The target is the cell wall synthesis protein Wag31 from Pseudoclavibacter endophyticus.

Target sequence: MEVLQGDSECEEERQMRSDDIVNQRFSTTRFGAGYDQREVDTFLEKLTAALRRLETGDHLEAGGVNSEEVINVRFTPSRFRVGYDAPEVDEFLDRIVIELRRREGVTDPLEAASARG
Starting binder sequence: SALERKQKDIRELVQAAGSKKEAKRLFKAYRKAALEEYRRENAGLDGDELHHRVRILHSIMKLMYLDAIAEKERQ

Predicted complex (target, then binder):
């Protein structure tokens, strides 16, 4: 079972904050699946800003980054050069997707219950 | 559709599980098999495109799992 790293946290109930993105570190790889570090760093900067806006109460206005955009983000493979370990990046992005989806509200039955007007 | 089938399968395995821990194990096994099948069915795609689509499917199935867990916990 080689992919036991973040899998035990599939049921994560821990809230994701912008500081978690700032502090996140990824292993690097040359011979495995890797992503271009600059592209990943640039995208994470956008996510940090988006989460900070949400943390200050602008949760309906994610600054142009939403869960769908994170699900669909595409990074250039690092091929034959050092890059961030793609599985680690992918797992971290999944945590961000979960957090953004919770904050987007429309897909959460708990938030939909009071909006029926 | 293939996604609707996966959603149904994931909902069912969560409902059938005797514990949250068991549900997680069953989901991970299901997801692994589903991703392997997807790769085989789409082996003709460019490698970068295949990787991207596998990543998307992986994320969508995780969301389906979390929705199913939330649904069961409301019962």
């Amino acid at each position: 079972m080689e992919v036991l790293q973040g899998d035990s946290e599939c049921e994560e109930e821990r809230q994701m904050r912008s500081d978690d993105i700032v502090n996140q570190r990824f292993s690097t790889t040359r011979f495995g699946a890797g992503y271009d570090q600059r592209e990943v760093d640039t995208f994470l900067e956008k996510l940090t800003a988006a989460l900070r806006r949400l943390e200050t109460g602008d949760h309906l206005e994610a600054g142009g980054v939403n869960s769908e955009e994170v699900i669909n983000v595409r990074f250039t493979p690092s091929r034959f050069r050092v890059g961030y370990d793609a599985p680690e990046v992918d797992e971290f992005l999944d945590r961000i997707v979960i957090e953004l989806r919770r904050r987007e509200g429309v897909t959460d039955p708990l938030e939909a219950a009071s909006a029926r007007g | 559709s293939a996604l609707e089938r996966k959603q149904k399968d994931i909902r069912e395995l969560v409902q059938a599980a005797g514990s949250k821990k068991e549900a997680k194990r069953l989901f991970k096994a299901y997801r692994k098999a589903a991703l392997e099948e997807y790769r085989r069915e789409n082996a003709g795609l460019d490698g970068d495109e295949l990787h991207h689509r596998v990543r998307i499917l992986h994320s969508i199935m995780k969301l389906m799992y979390l929705d199913a867990i939330a649904e069961k916990e409301r019962q």

Structures and outcomes here are all computed, not measured, and may not reflect real binding.

## Mutant 1: E4R, I60L, D67Q

On the starting binder, E4 (helix 1) and I60 (helix 3) have no steady target contact, while D67, late in helix 3, forms a salt bridge with the target's R101. Together, the three substitutions are predicted to improve binding, and this mutant becomes the current lead. R4 now pairs with target D108 and packs on L110. L60 makes only faint contact, and Q67 gives up R101 for an H-bond to the backbone of T107 and packing on P109. The gain probably reflects broader contact with the target's 107–110 stretch, but the three changes can't be separated.

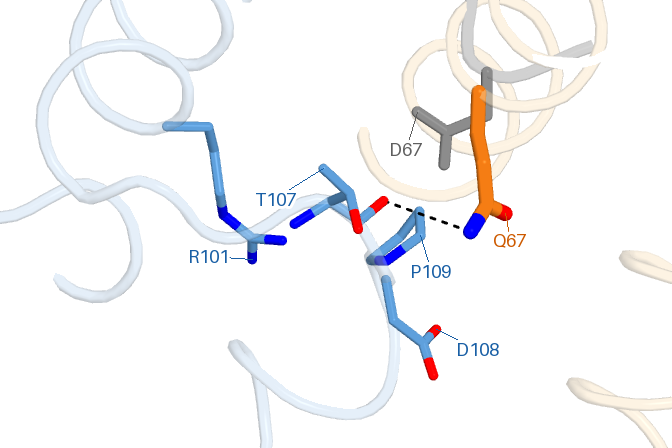
Close-up of D67Q near target residues R101, T107, D108 and P109, with the old side chain in gray, the new one in orange and the target in blue. The close-ups each come from a single predicted structure, whose polar contacts are dashed; a bond that most other predictions lack is treated as absent in the text.

## Mutant 2: E49K, R55H, E73H

All three positions are on helix 3. In the current lead, E49 forms a salt bridge with target R74. R55 packs on target D90 and H-bonds to the backbone of V70, I71 and V73. E73 touches nothing steadily. Predicted affinity is far lower with these substitutions, so the lead is unchanged. The model finds no reliable placement for this mutant, so no new contacts can be read. One likely factor is that histidine is smaller than arginine and mostly uncharged, which makes it a weaker partner for D90.

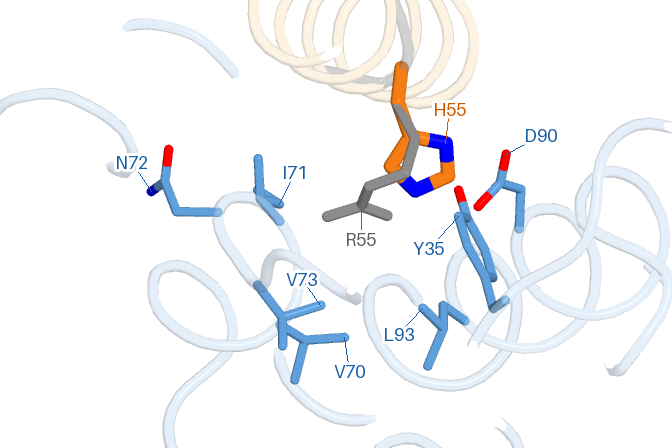
Close-up of R55H, laid onto the earlier design's pose, near target residues Y35, I71, V73 and D90.

## Mutant 3: D48Y, H58N

D48, at the start of helix 3, packs on target P77 and forms a salt bridge with R79. H58, further along, H-bonds to target D94. This pair of substitutions is predicted to improve binding and is carried forward as the current lead. Y48 still packs on P77 and gains an H-bond to the backbone of F75, while N58 has only slight contact with D94. Elsewhere, the binder's K62 now pairs with target E91 and D94. An aromatic ring plausibly suits a proline surface better than a small charged group, though H58N may share the credit.

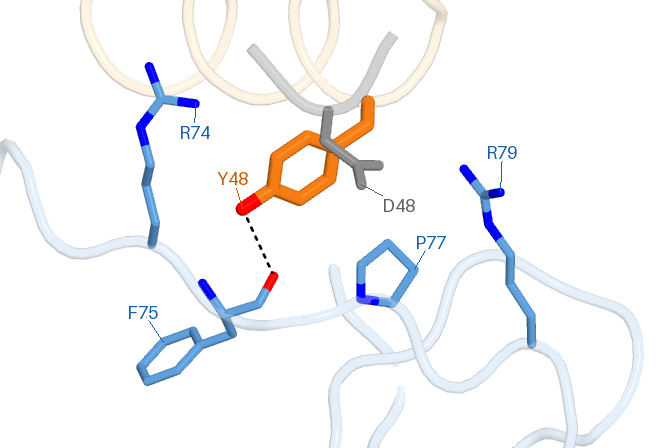
Close-up of D48Y near target residues R74, F75, P77 and R79.

## Mutant 4: L3Y, Q7R, R55E

On helix 1, L3 packs on target L110 and Q7 H-bonds to D108. R55 on helix 3 has its salt bridge with D90 and H-bonds to the backbone of I71 and V73. With all three replaced, the mutant is predicted to bind much more weakly, and the current lead stays. Its pose is too uncertain to show what the new residues touch. E55 would bring a negative charge towards the negative D90, a likely source of repulsion, but L3Y and Q7R could also contribute.

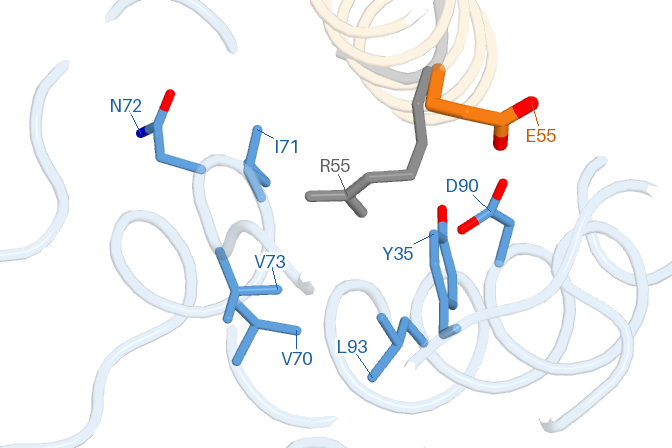
Close-up of R55E, laid onto the earlier design's pose, near target residues Y35, I71, V73 and D90.

## Mutant 5: H52Y, Q67A

H52 on helix 3 packs on target N72 and R74 and H-bonds to R74. Q67, near the helix's far end, H-bonds to the backbone of T107 and packs on T107 and P109. Predicted affinity is essentially unchanged, and the current lead is kept. Y52 still packs on R74 and H-bonds to the backbone of F75; A67 keeps only its packing on P109. The binder's R55 also loses its H-bond to the backbone of I71. Tyrosine, like histidine, is aromatic and polar, which may be why it is tolerated at 52.

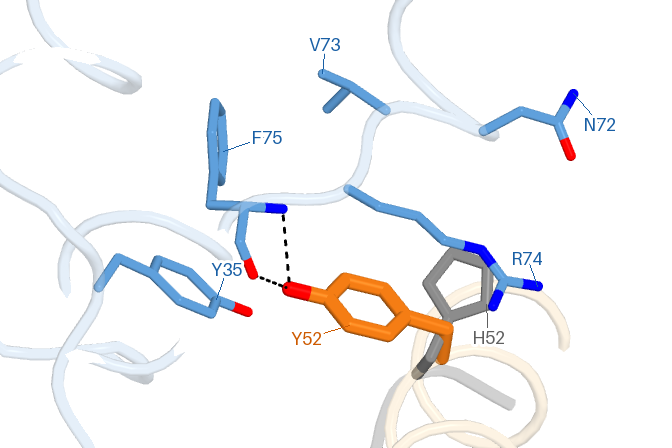
Close-up of H52Y near target residues N72, V73, R74 and F75.

## Mutant 6: I56V, S59T

Both residues sit mid-helix 3: I56 packs on target I71, and S59 H-bonds to D94. The two substitutions are predicted to improve binding, and the mutant replaces the current lead. V56 keeps its packing on I71. T59 keeps the H-bond to D94 and also packs on D94 and V97. Elsewhere, the binder's Y65 and L66 now pack on target E9, while H52 loses its H-bond to R74. Threonine's extra methyl group probably accounts for the added packing at 59, though the gain can't be assigned to either change alone.

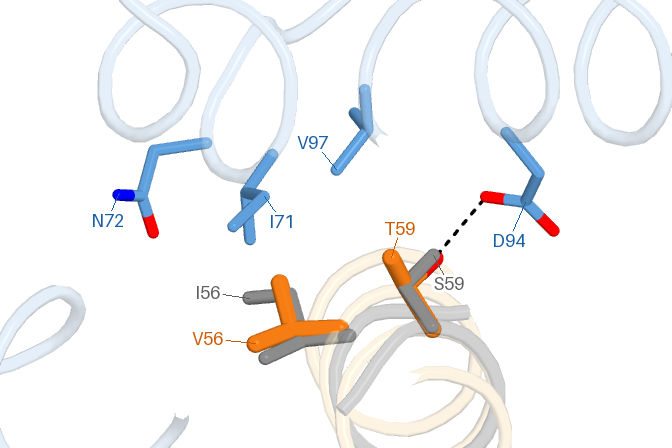
Close-up of S59T and I56V near target residues I71, N72, D94 and V97.

## Mutant 7: E49D, L66M

E49 forms a salt bridge with target R74, and L66, late in helix 3, packs on E9 and I98. This mutant is predicted to impair binding, so the lead doesn't move. D49 keeps the salt bridge. M66 still packs on I98 but swaps E9 for C10. On helix 2, the binder's K24 and K28 lose their salt bridges with target D7, and R31 loses its own with E9. Those missing charge pairs may explain the drop, but which substitution causes it is unclear.

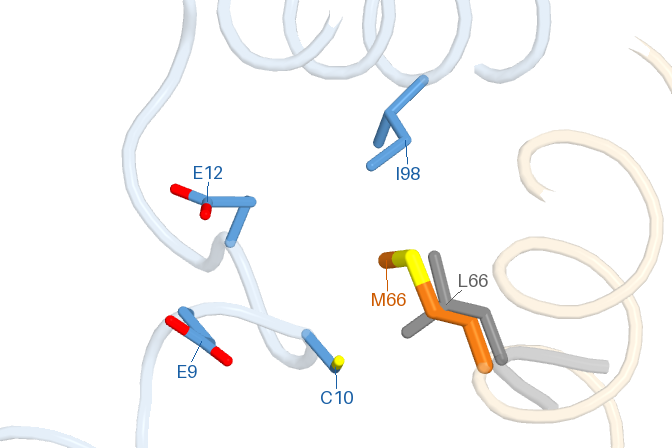
Close-up of L66M near target residues E9, C10, E12 and I98.

## Mutant 8: R4E, Y48D, V54A

In the current lead, R4 packs on target L110, Y48 packs on R74 and P77, and V54 has no steady contact. Changing all three leaves predicted affinity about where it was, and the lead remains. E4 barely reaches L110, D48 packs on P77 alone, and A54 is as idle as the valine was. H51 also loses its packing on target Y35, and Q67 its H-bond to the backbone of T107. The contacts don't explain why these losses cost so little.

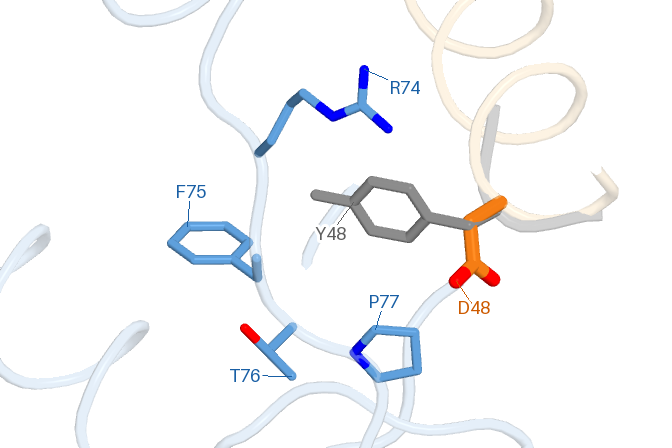
Close-up of Y48D near target residues R74, F75, T76 and P77.

## Mutant 9: F27K, R55I, V56W

F27 on helix 2 packs on target E9. R55 forms its salt bridge with D90 and H-bonds to the backbone of I71 and V73, and its neighbor V56 packs on I71. The combined mutant has far lower predicted affinity and is not carried forward. No dependable pose emerges, so the new contacts are unknown. Isoleucine has no charge to offer D90, which probably hurts, but the much bulkier W56 could matter too.

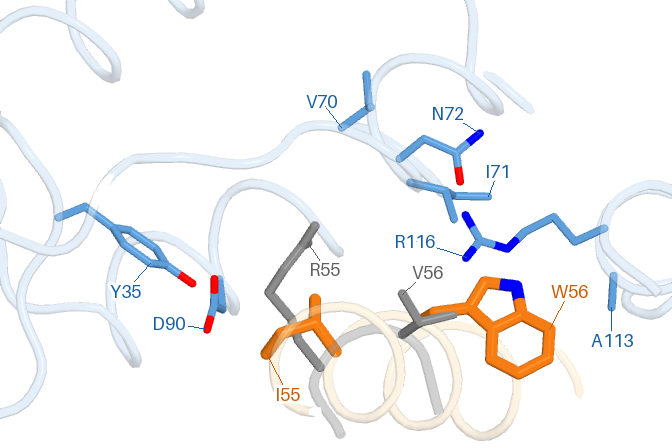
Close-up of R55I and V56W near target residues Y35, I71, D90 and A113.

## Mutant 10: H51F, Y65E

H51, early in helix 3, packs on and H-bonds to target Y35, while Y65 packs on E9. Binding is predicted to be impaired, and the current lead holds its place. F51 packs on A33 and Y35 but has no H-bond, and E65 has no steady contact. The binder's K24 also loses its salt bridge with target D7, and K62 its H-bond to S8. A negative side chain at 65 is a likely mismatch for the negative E9, though H51F may add to the loss.

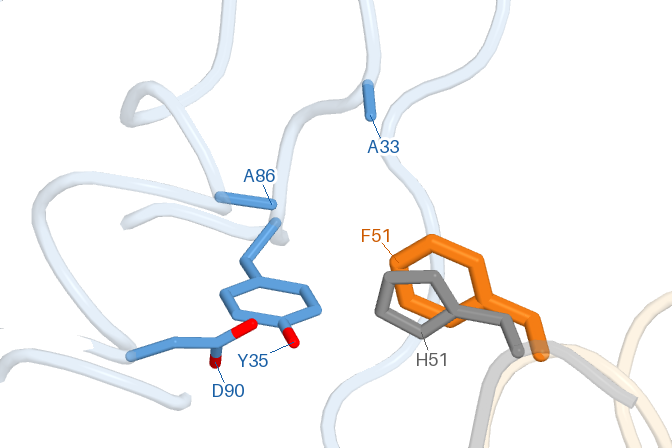
Close-up of H51F near target residues A33, Y35, A86 and D90.

## Mutant 11: L3I, L63F

L3 packs on target L110 from helix 1. L63, on helix 3, packs on V97, R101 and P109. Despite the modest look of these substitutions, predicted affinity is much lower, and the lead stands. I3 still packs on L110, but F63 keeps only R101 and P109. Q7 loses its H-bond to target D108, and K24 and K28 both lose D7. Phenylalanine's larger, flat ring may not fit the space leucine fills.

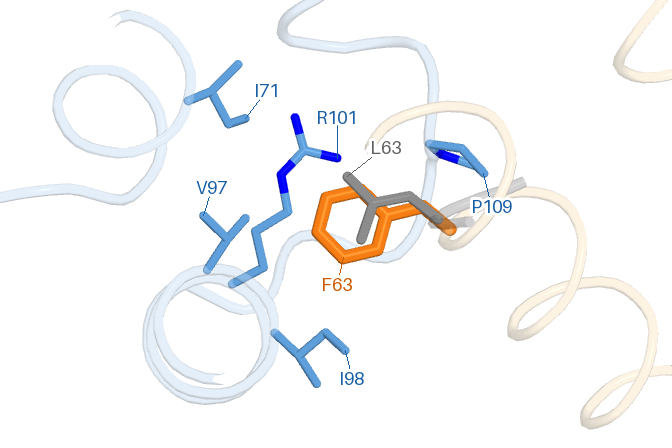
Close-up of L63F near target residues I71, V97, R101 and P109.

## Mutant 12: R31Q, Y48D, Q67H

R31 on helix 2 forms a salt bridge with target E9. Y48 packs on R74 and P77, and Q67 packs on P109 and H-bonds to the backbone of T107. This combination is predicted to impair binding, leaving the current lead in place. Q31 has no steady contact. D48 packs on P77 and pairs with R79, and H67 keeps both of the glutamine's contacts while also packing on T107. Losing the positive charge opposite E9 is a plausible cause.

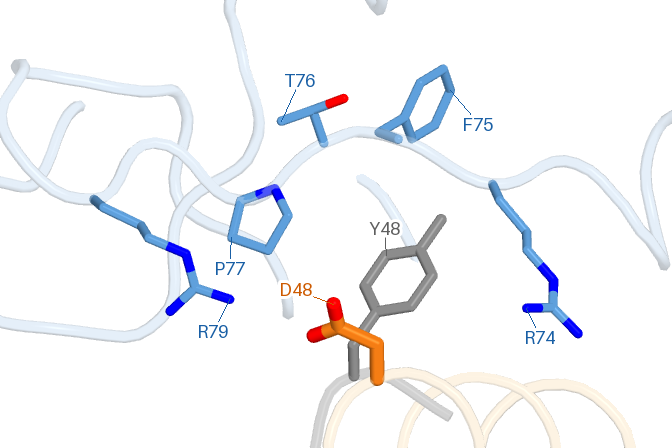
Close-up of Y48D near target residues R74, F75, P77 and R79.

## Mutant 13: R55M, L63V, Y65F

These helix 3 residues cover neighboring patches: R55 meets target D90 and the backbone of I71 and V73, L63 packs on V97, R101 and P109, and Y65 packs on E9. Predicted affinity falls sharply, and the mutant is set aside. The model can't place it with confidence. Methionine is about as long as arginine's carbon chain but carries no charge for D90, a likely part of the problem; L63V may be another.

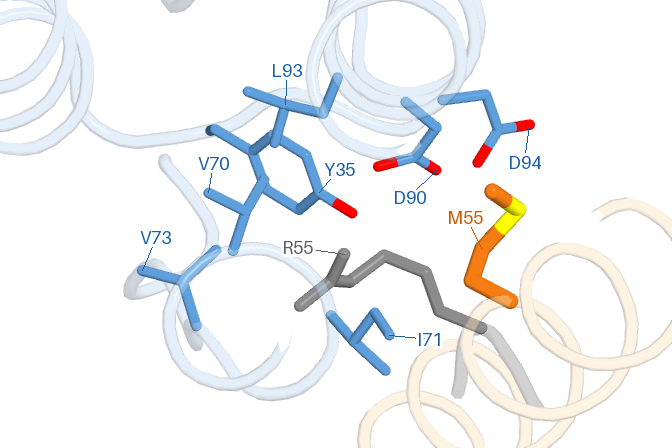
Close-up of R55M near target residues I71, V73, D90 and L93.

## Mutant 14: R4S, R55Q

R4 packs on target L110, and R55 again has its D90 salt bridge and its H-bonds to the backbone of I71 and V73. Swapping both for uncharged polar residues is predicted to impair binding, so the current lead continues. S4 hardly contacts L110. Q55 packs on D90 but loses the salt bridge and the backbone H-bonds. H52 gains an H-bond to target R74, and Y48 stops packing there. The missing charge at 55 is the likeliest reason.

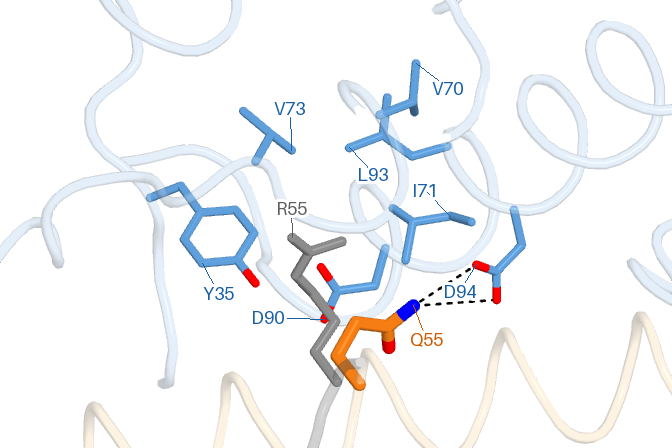
Close-up of R55Q near target residues I71, V73, D90 and L93.

## Mutant 15: R55M, L66K

Here R55, with the same contacts to D90, I71 and V73, changes alongside L66, which packs on target E9 and I98. The result is a large predicted loss of affinity, and the lead is retained. Without a trustworthy pose, the new contacts can't be described. Besides the charge missing at 55, K66 would put a charged group beside the greasy I98, and either could be to blame.

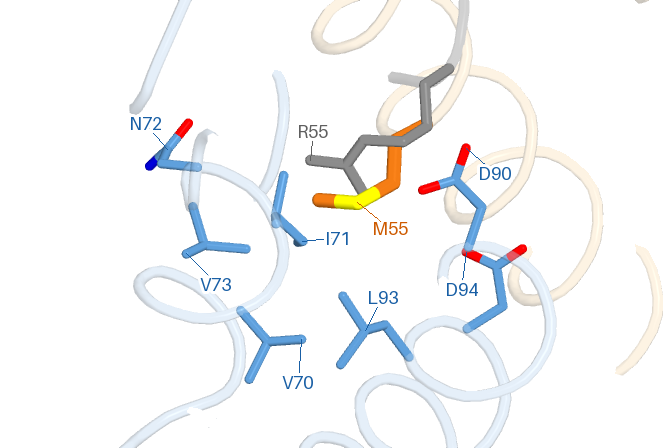
Close-up of R55M near target residues V70, I71, V73 and D90.

## Mutant 16: Q7N, L63Y

Q7 H-bonds to target D108 and packs on L110; L63 packs on V97, R101 and P109. The pair is predicted to weaken binding greatly, and the current lead stays as it is. N7 keeps L110 but not D108. Y63 packs on R101 and P109 and H-bonds to the backbone of V106, yet loses V97. K24 and K28 also lose their salt bridges with target D7. As a large, partly polar residue, tyrosine is probably a poor substitute for leucine here.

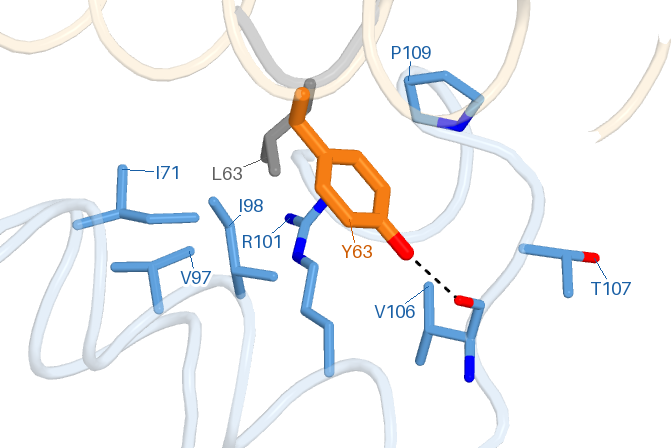
Close-up of L63Y near target residues V97, R101, V106 and P109.

## Mutant 17: K21R, F27Y, K62I

K21 has no steady contact, F27 packs on target E9, and K62 H-bonds to S8 and forms salt bridges with E91 and D94. With all three substituted, predicted affinity barely shifts, and the lead is not replaced. R21 and Y27 have no steady contact, and I62 only packs on D94. H51 also stops packing on target Y35. The contacts give no clear reason why losing K62's salt bridges does so little harm.

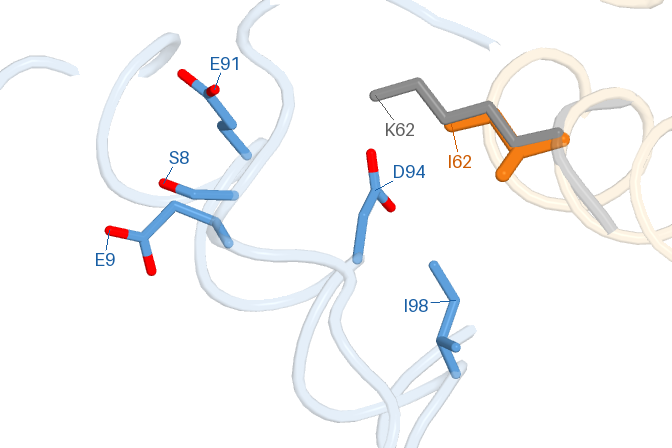
Close-up of K62I near target residues S8, E9, E91 and D94.

## Mutant 18: R31Y, Y48D

R31 forms its salt bridge with target E9, and Y48 packs on R74 and P77. Predicted affinity is lower with both changed, and the current lead is kept. Y31 has no steady contact, while D48 trades its packing for a salt bridge with R79. K28 loses D7, and K62 loses S8 and E91. Tyrosine has no positive charge to offer E9, which probably contributes.

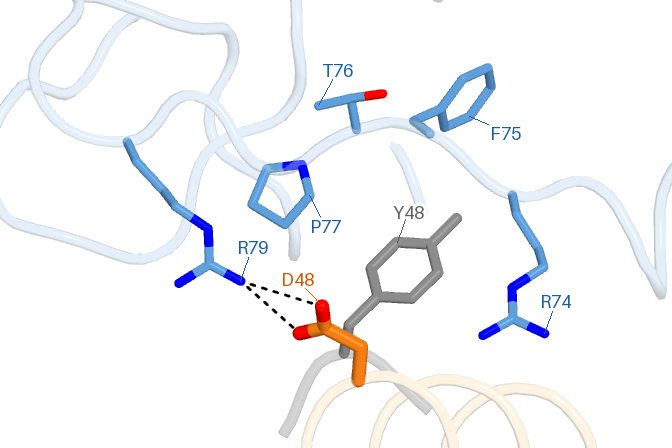
Close-up of Y48D near target residues R74, F75, P77 and R79.

## The best design

The best design is mutant 6, which carries E4R, D48Y, I56V, H58N, S59T, I60L and D67Q. It is predicted to bind far better than the starting binder.

Final binder sequence: SALRRKQKDIRELVQAAGSKKEAKRLFKAYRKAALEEYRRENAGLDGYELHHRVRVLNTLMKLMYLQAIAEKERQ

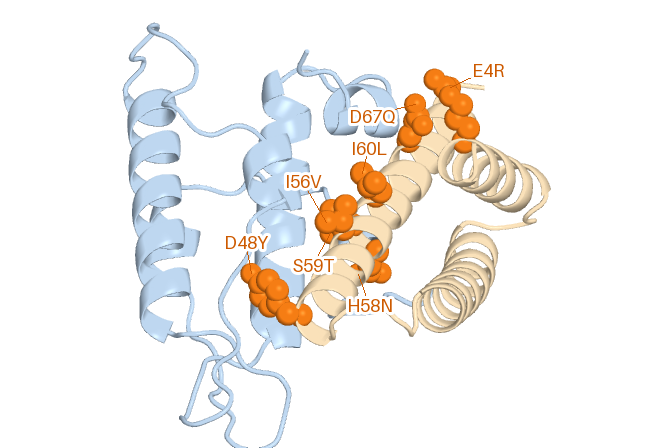
The whole final complex, with the target in pale blue, the binder in pale orange and the side chains that differ from the start as orange spheres.

## What this target wants from a binder

The predictions favor a long third helix with arginine at 55, facing target D90 and the backbone of I71 and V73. Histidine, glutamate, isoleucine, methionine and glutamine all appear there in weaker mutants, always alongside other changes.

Leucine is favored at 63, against V97, R101 and P109; mutants with phenylalanine, valine or tyrosine there all fall far behind. Leucine also looks best at 66, near I98, with methionine and lysine both in weaker mutants. Threonine at 59 suits D94 and V97.

On helix 2, positive charge suits the target's acidic D7 and E9. Both mutants that replace R31 rank lower, though each also carries Y48D. Every mutant seen to lose a K24 or K28 salt bridge ranks lower too, but neither lysine is tested directly.

Some positions look forgiving. Position 48 accepts tyrosine, and aspartate costs nothing visible in one combination. Tyrosine at 52, alanine at 67 and isoleucine at 62 also appear in mutants that hold level.

The predictions advise against removing the charge at 55, reshaping the leucine at 63, or placing negative charge near D90 or E9.